Target, a lipocalin family protein from Rhodobacterales: MAATFLAGCEGARAPDDALSFRDTAAPIASQVDVGAQDLEGRWFLRQHIAGAWPRGDRTVQISADGTGLVLREVVLQCNGAIQCETGAVETRYAPSREGRFVRVDQGQTRAAYGGPAALWVLWMDYDRRTFVVGDPGGTYAAIFDHRAQGGADRIIAARDILDWFGYDLARVGETS

Starting design, a 63-residue minibinder: MKKIQTLFFKKYKDYSVKIEKRKKGKVYRIRIYPNFDPNEFEVEYFSISYKKAIEKVLKILKK

Structure prediction before any mutation:
């Protein structure tokens, strides 16, 4: 009876329970000259770890709220081929240290679209066109860019930076 | 991940600056750390360009 419940749960939580996607013994740090204002705007998800946040092909709208962040993700869910609806999921973050943000929203729909507990900006390029986020636990990694396509040099650099931080690059890929 | 090469190093009175690169890597890592504790590197920067890495170092050191 109890063992049956654990087997049923693996399909829902495998990434969080089974794996860190980085070598957690490797050092990790945030880019300290990145604040909430630098992250404002619309961003396209270019690469991430499948099954981890963010899920699927998404854009993220980020607003600065003082020194904190409000992330807004718009998702399209279609019920069959005919009925589609859009919805917004908002998550709120407060700064903990420069380049580091901690989730502080009430999280009422957290299981479906909840963002990670921590957002560390691991890198933002000089011209603020690309940034990389992750966390010390290695529970996710994401590469965002202002453009949906192009900028291969920035995406290659972002992957190299994730490698510096001990992430398994075989798990980091384009959205499908 | 593999071999790290130091491309720039300068030691000041209270802190030091390094620019490093992995042999097969595509980015330059910039560290500024206190001399009394080289492991105190909660601040790292990365750059695609060595020249921009140097420029960032110079701007930080002037401030």
């Amino acid at each position: 009876m109890a063992a049956t419940f654990l087997a049923g749960c693996e399909g829902a939580r495998a990434p969080d329970d089974a794996l860190s996607f980085r070598d957690t013994a490797a050092p990790i740090a945030s880019q300290v000259d990145v604040g909430a204002q630098d992250l404002e705007g619309r961003w396209f998800l270019r690469q991430h770890i499948a099954g981890a946040w963010p899920r699927g092909d998404r854009t993220v709208q980020i607003s600065a709220d003082g020194t904190g962040l409000v992330l807004r993700e718009v998702v399209l869910q279609c019920n069959g081929a005919i009925q589609c609806e859009t919805g917004a999921v908002e998550t709120r973050y407060a700064p903990s240290r420069e380049g580091r943000f901690v989730r502080v929203d009430q999280g009422q729909t957290r299981a479906a679209y909840g963002g990670p507990a921590a957002l560390w900006v691991l890198w933002m390029d000089y011209d603020r066109r690309t940034f990389v986020v992750g966390d010390p636990g290695g529970t996710y990694a994401a590469i965002f860019d202002h453009r949906a396509q192009g900028g291969a040099d920035r995406i290659i650099a972002a992957r190299d930076i994730l490698d510096w931080f001990g992430y398994d690059l075989a798990r980091v890929g384009e959205t499908s | 991940m593999k071999k790290i090469q130091t491309l720039f190093f300068k030691k000041y009175k209270d802190y030091s600056v390094k620019i490093e690169k992995r042999k097969k890597g595509k980015v330059y890592r910039i560290r500024i750390y206190p001399n009394f504790d080289p492991n105190e590197f909660e601040v790292e920067y990365f750059s695609i360009s060595y020249k921009k890495a140097i420029e960032k170092v110079l701007k930080i050191l002037k401030k």

The site on the target comprises a helical stretch from Asp153 to Phe165, the strand residue Trp123, and loops holding Pro27 to Asp33 and Tyr126. All structures and outcomes here come from computational prediction, not from binding measurements. Each candidate changes the incumbent, the best binder design so far, and is compared with it.

## Candidate 1

What does tryptophan in place of the binder's Phe41 do?

Prediction: The change is tolerated, and the starting design remains the incumbent. This loop phenylalanine rests against target Pro27, while tryptophan finds no lasting partner, so the contact seems dispensable.

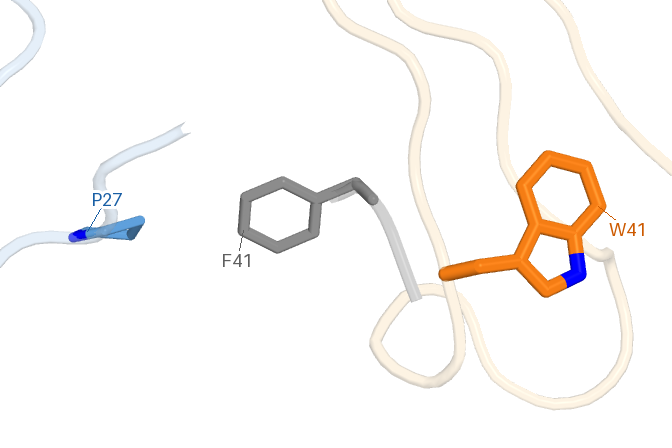
Position 41 changes from Phe to Trp near target Pro27, with the old side chain gray, the new one orange and target residues blue. In every panel, a dashed line is a polar contact in that particular model; a bond that most other predictions lack is treated as absent in the text.

## Candidate 2

How does tyrosine fare in place of Phe46, in the fourth strand?

Prediction: It ranks far worse. Both residues lie against target Ile161, Trp164 and Phe165 and hydrogen-bond to Trp123 through the backbone; tyrosine also leans on Trp123. Its hydroxyl may be awkward in these hydrophobic surroundings, but no lost contact explains the drop.

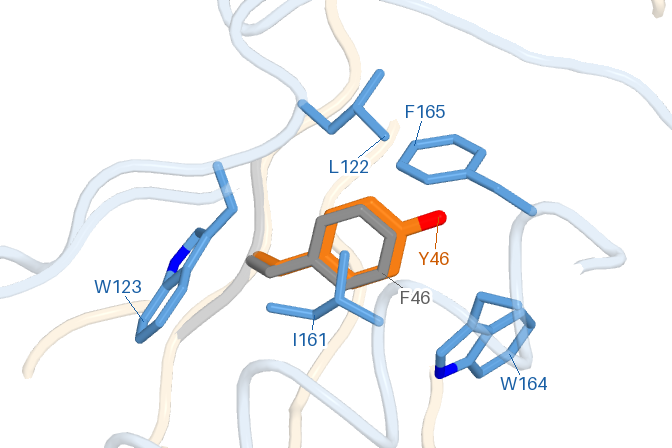
Tyr replaces Phe46 among target Trp123, Ile161, Trp164 and Phe165.

## Candidate 3

What follows from valine in place of both Arg22 and Tyr45, arginine in place of Phe41, and tryptophan in place of Phe46?

Prediction: Computed binding falls sharply, and the binder cannot be placed reliably. The original residues supply a salt bridge to target Asp163 and contacts with both the loop and the helical stretch. No single change can be blamed.

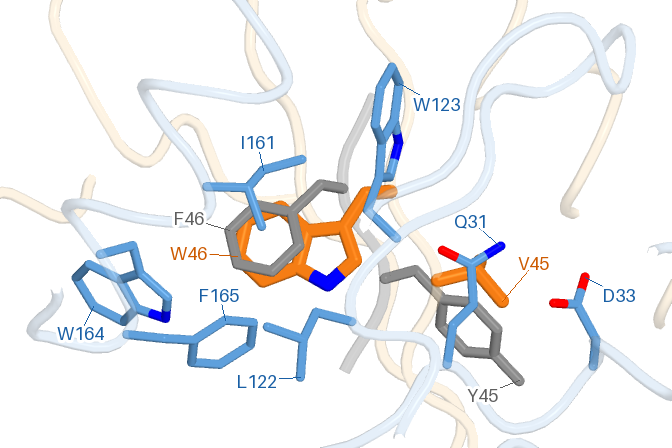
Trp46 and Val45 appear with target Gln31, Asp33, Trp123 and Trp164.

## Candidate 4

Can asparagine stand in place of Arg29, in the third strand?

Prediction: It ranks worse. Asparagine still touches target Trp164, and binder Glu44 gains contact with target Ala29. However, binder Val27 loses its backbone hydrogen bond to target Asp160, and binder Ile48 leaves target Trp123. Arginine's long side chain may help seat the whole binder.

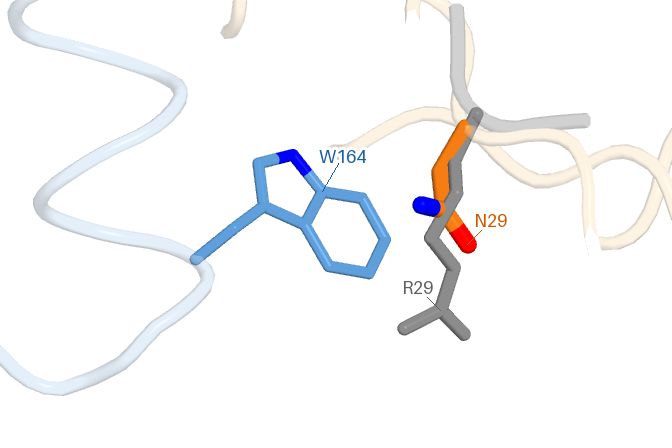
Asn replaces Arg29 beside target Trp164.

## Candidate 5

What about methionine in place of Arg22, tryptophan in place of Glu42, phenylalanine in place of Val43 and isoleucine in place of Tyr45?

Prediction: The combination is severely damaging, leaving no dependable model of the complex. Methionine cannot keep the salt bridge to target Asp163, and bulky rings replace strand residues that only graze target Val32. Either could contribute, as could losing tyrosine's contacts with the target loop.

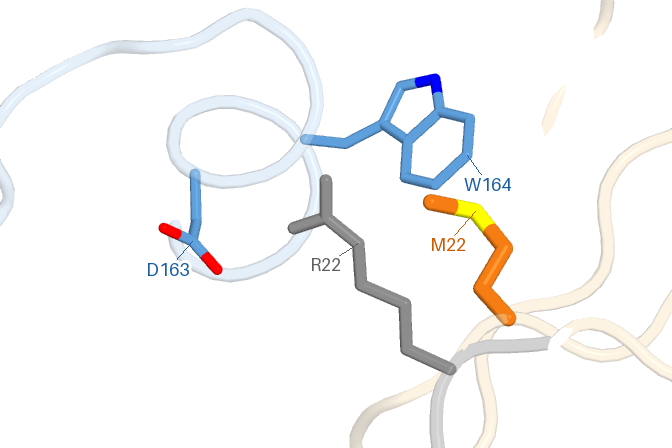
Met replaces Arg22 near target Asp163 and Trp164.

## Candidate 6

What happens with glutamate in place of Lys52, in the binder's helix?

Prediction: Computed binding goes up, making this the incumbent. Both side chains lie against target Tyr126, so the contacts do not explain the gain. The reversed charge may suit this lysine-rich helix.

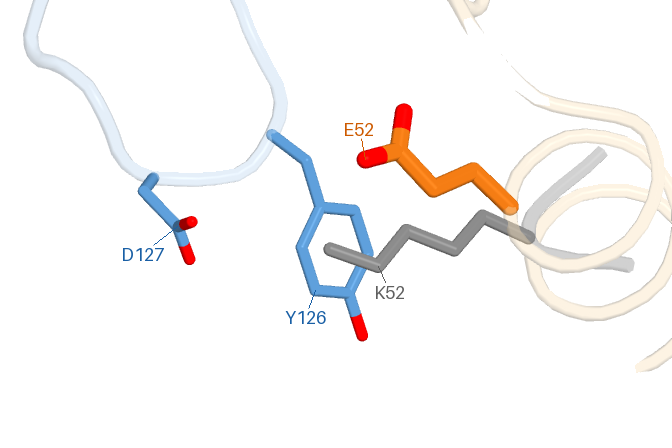
Glu replaces Lys52 near target Tyr126 and Asp127.

## Candidate 7

And asparagine in place of the new Glu52?

Prediction: It ranks worse, so glutamate stays. Contact with target Tyr126 persists, suggesting that glutamate's charge, length or greater preference for helices matters more than simply touching the ring.

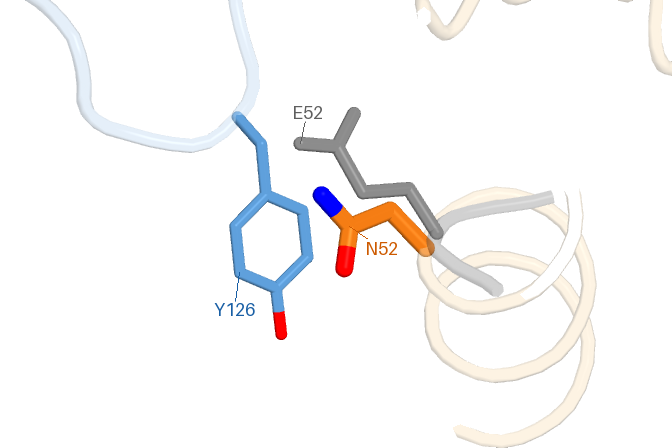
Asn replaces Glu52 beside target Tyr126.

## Candidate 8

Does leucine in place of Ile60 matter?

Prediction: The ranking hardly moves, and isoleucine stays. Neither hydrophobic residue engages the target consistently from this helix position.

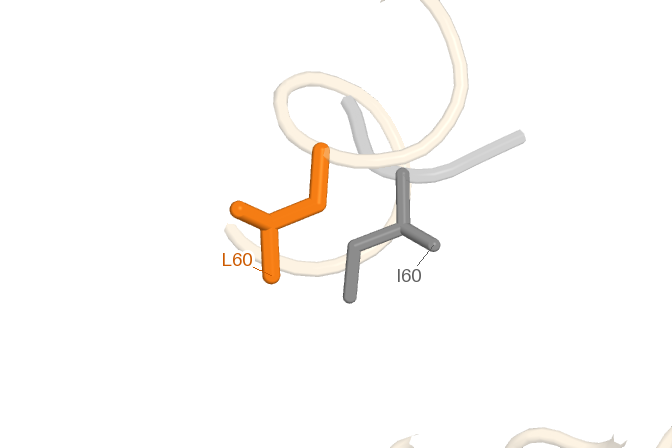
Leu replaces Ile60, with no target residue close enough to draw.

## Candidate 9

What comes of isoleucine in place of Val43, leucine in place of Glu44, tyrosine in place of Phe46 and methionine in place of Ile48?

Prediction: The set is advantageous, and all four changes carry forward. Leu44 settles against target Ala29 and Phe165, which glutamate only skims. In the following binder loop, Met48 reaches target Asp153, Arg154 and Ala157 as well as Trp123, the incumbent isoleucine's partner. Ile43 still just brushes target Val32, and Tyr46 keeps phenylalanine's contacts.

Better nonpolar packing plausibly explains the gain, though no change is isolated. Tyr46 is damaging alone in candidate 2, so its neighbours may accommodate it or outweigh its cost.

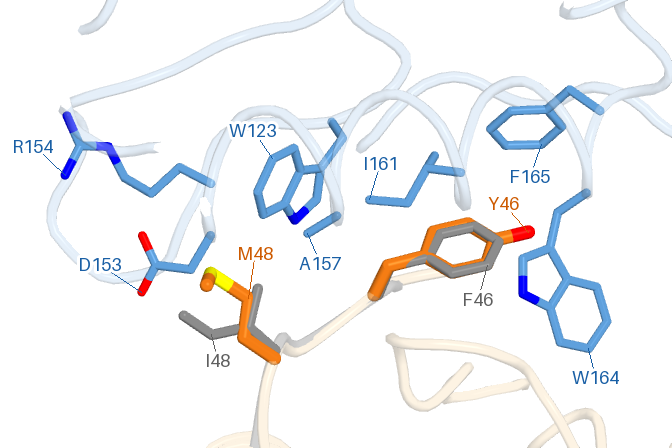
Tyr46 and Met48 appear with target Trp123, Arg154, Ala157, Trp164 and Phe165.

## Candidate 10

How does the design take tryptophan in place of Arg29, leucine in place of both Ile43 and Tyr45, and glutamine in place of Met48?

Prediction: It ranks far worse, with the binder's position left uncertain. Tryptophan might crowd target Trp164, and polar glutamine might fit poorly between target Trp123 and Ala157, but these effects cannot be separated from those of the leucines.

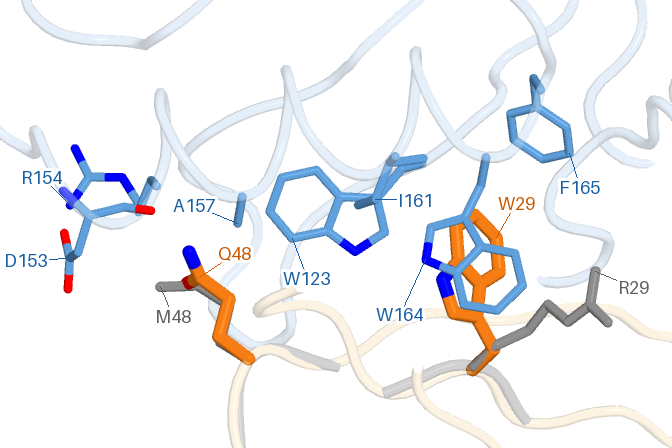
Trp29 and Gln48, overlaid on the incumbent's pose, appear with target Trp123, Ala157 and Trp164.

## Candidate 11

What does asparagine in place of Arg22, in the second strand, do by itself?

Prediction: Computed binding goes down steeply. Asparagine keeps contact with target Trp164, and binder Phe41 picks up target Pro27, but the salt bridge to target Asp163 disappears. That points to arginine's charge and reach as important.

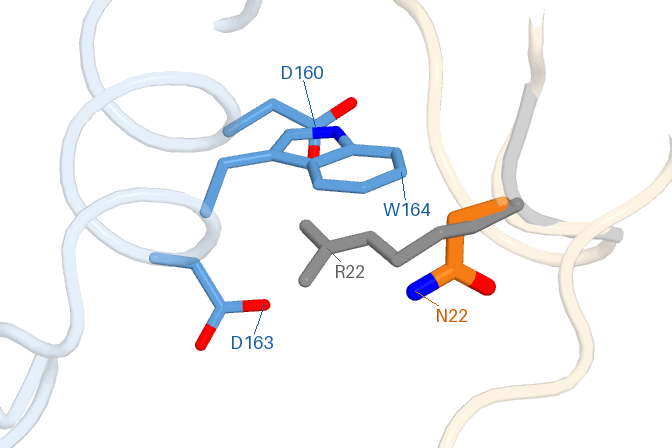
Asn replaces Arg22 near target Asp160, Asp163 and Trp164.

## Candidate 12

What is the effect of serine in place of Lys26, in a binder loop?

Prediction: It is tolerated, and lysine is retained. Serine gives up packing against target Ile156 and Asp160, but keeps the backbone hydrogen bond to Asp160 and adds another bond to it. The trade appears even.

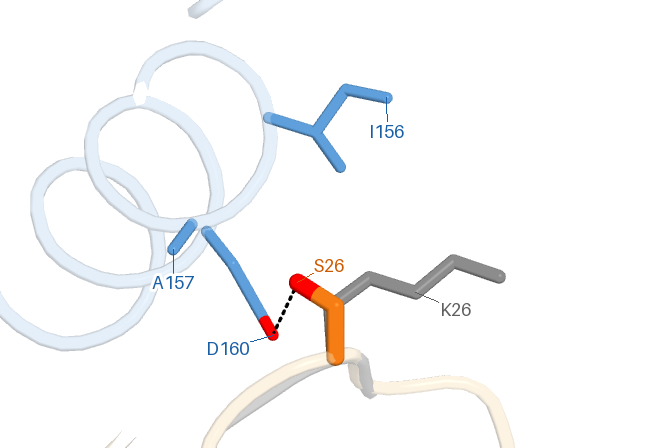
Ser replaces Lys26 beside target Ile156, Ala157 and Asp160.

## Candidate 13

How does glycine in place of Arg22 compare?

Prediction: This is highly damaging, and no trustworthy binding arrangement emerges. Without a side chain, the position can neither pair with target Asp163 nor cover Trp164. Glycine may also loosen the strand.

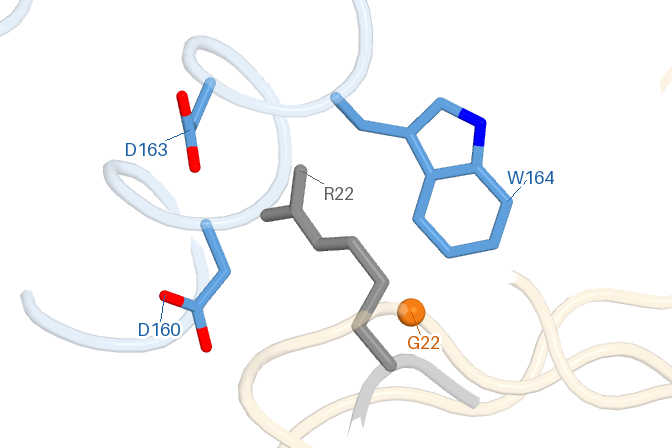
Gly replaces Arg22 near target Asp160, Asp163 and Trp164.

## Candidate 14

What about glutamate in place of Lys59, further along the helix?

Prediction: Computed binding is essentially unchanged, as is the incumbent. Lysine makes only glancing contact with target Tyr126 and glutamate makes none that persists, so little seems to be at stake.

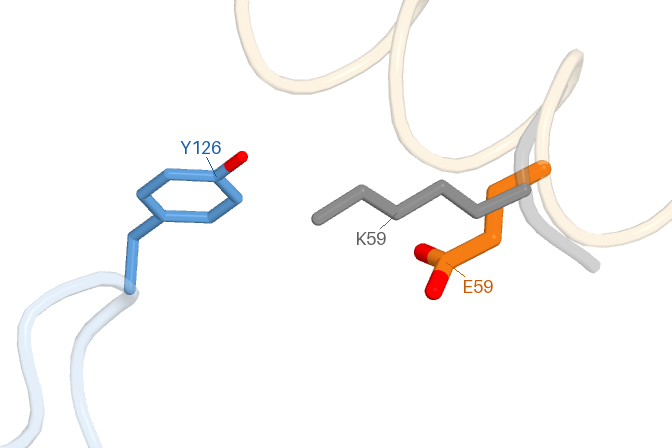
Glu replaces Lys59 near target Tyr126.

## Candidate 15

What happens with glutamate in place of Tyr45, in the fourth strand?

Prediction: It ranks better and becomes the incumbent. Tyrosine lies across target Gln31, Val32 and Asp33; glutamate keeps the Gln31 contact and hydrogen-bonds to the backbone of Val32. Binder Phe41 gains target Pro27 and Ala29, and binder Leu44 also reaches Pro27.

This closer fit to the loop apparently outweighs two costs: Glu45 sits near the like charge of target Asp33, and binder Lys56 loses its salt bridge to that residue.

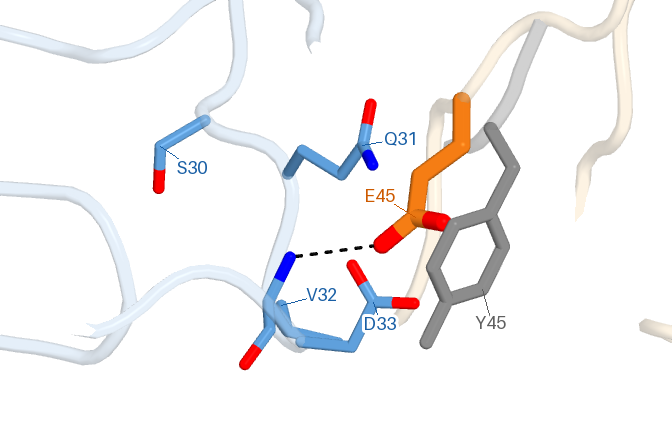
Glu replaces Tyr45 beside target Ser30, Gln31, Val32 and Asp33.

## Candidate 16

Does threonine in place of Ser16 make a difference?

Prediction: It ranks about level, and serine stays. Threonine generally suits strands, but neither residue has a stable target partner at this second-strand position.

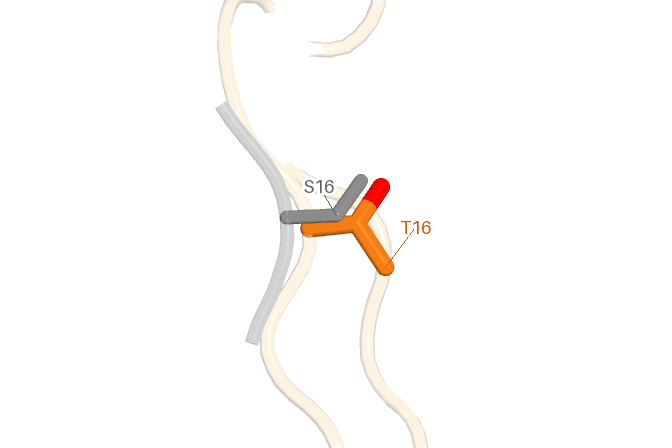
Thr replaces Ser16, with no target residue within drawing range.

## Candidate 17

What results from isoleucine in place of Glu45, valine in place of Tyr46, leucine in place of Met48 and aspartate in place of Glu52?

Prediction: Computed binding drops heavily, and the model cannot settle on a docking position. Isoleucine lacks glutamate's hydrogen-bonding group, valine removes the ring facing target Trp164 and Phe165, and the other two replacements have less reach. Their individual costs are unknown.

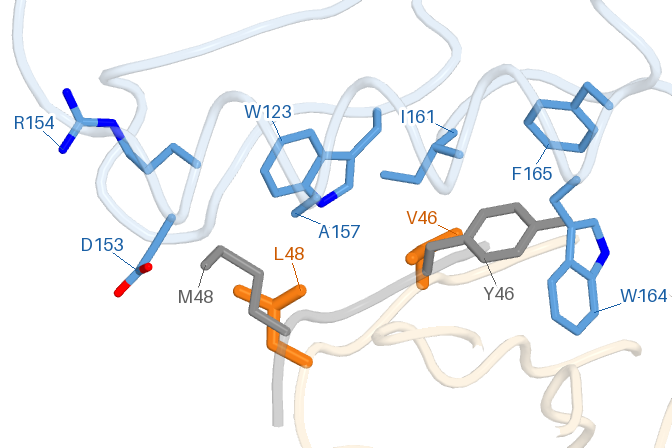
Val46 and Leu48 appear with target Trp123, Ala157, Ile161, Trp164 and Phe165.

## What the target wants

Candidate 15 is the best overall and ranks far better than the start, with a confidently predicted interface. It carries Ile43, Leu44, Glu45, Tyr46, Met48 and Glu52.

Final design: MKKIQTLFFKKYKDYSVKIEKRKKGKVYRIRIYPNFDPNEFEILEYSMSYKEAIEKVLKILKK

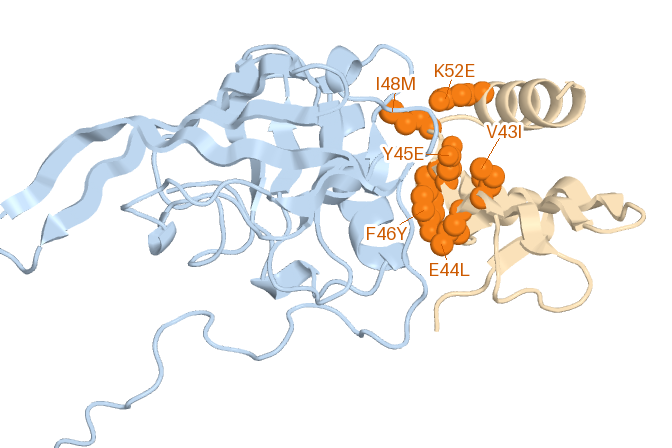
The final complex shows the target in pale blue, the binder in pale orange and side chains that differ from the start as orange spheres.

Along the target's helical stretch, the predictions favor a long, positive side chain at binder position 22, where arginine pairs with target Asp163; binder Lys2 joins it in the final model. Binder Ile4, Arg22 and Arg29 surround target Trp164, while the binder backbone at 26 and 27 hydrogen-bonds to target Asp160.

The hydrophobic centre appears to want an aromatic ring at binder position 46, against target Ile161, Trp164 and Phe165, flanked by nonpolar Leu44 and flexible Met48, though these are supported only as a group with Ile43. Glutamate is favored at binder position 45, where it bonds to the target loop's backbone, and at 52, beside target Tyr126.

The predictions argue against shortening Arg22, putting asparagine at 29 or 52, and introducing Tyr46 without its accompanying changes. Binder positions 16, 26, 41, 59 and 60 tolerate the single replacements tried, without a predicted gain.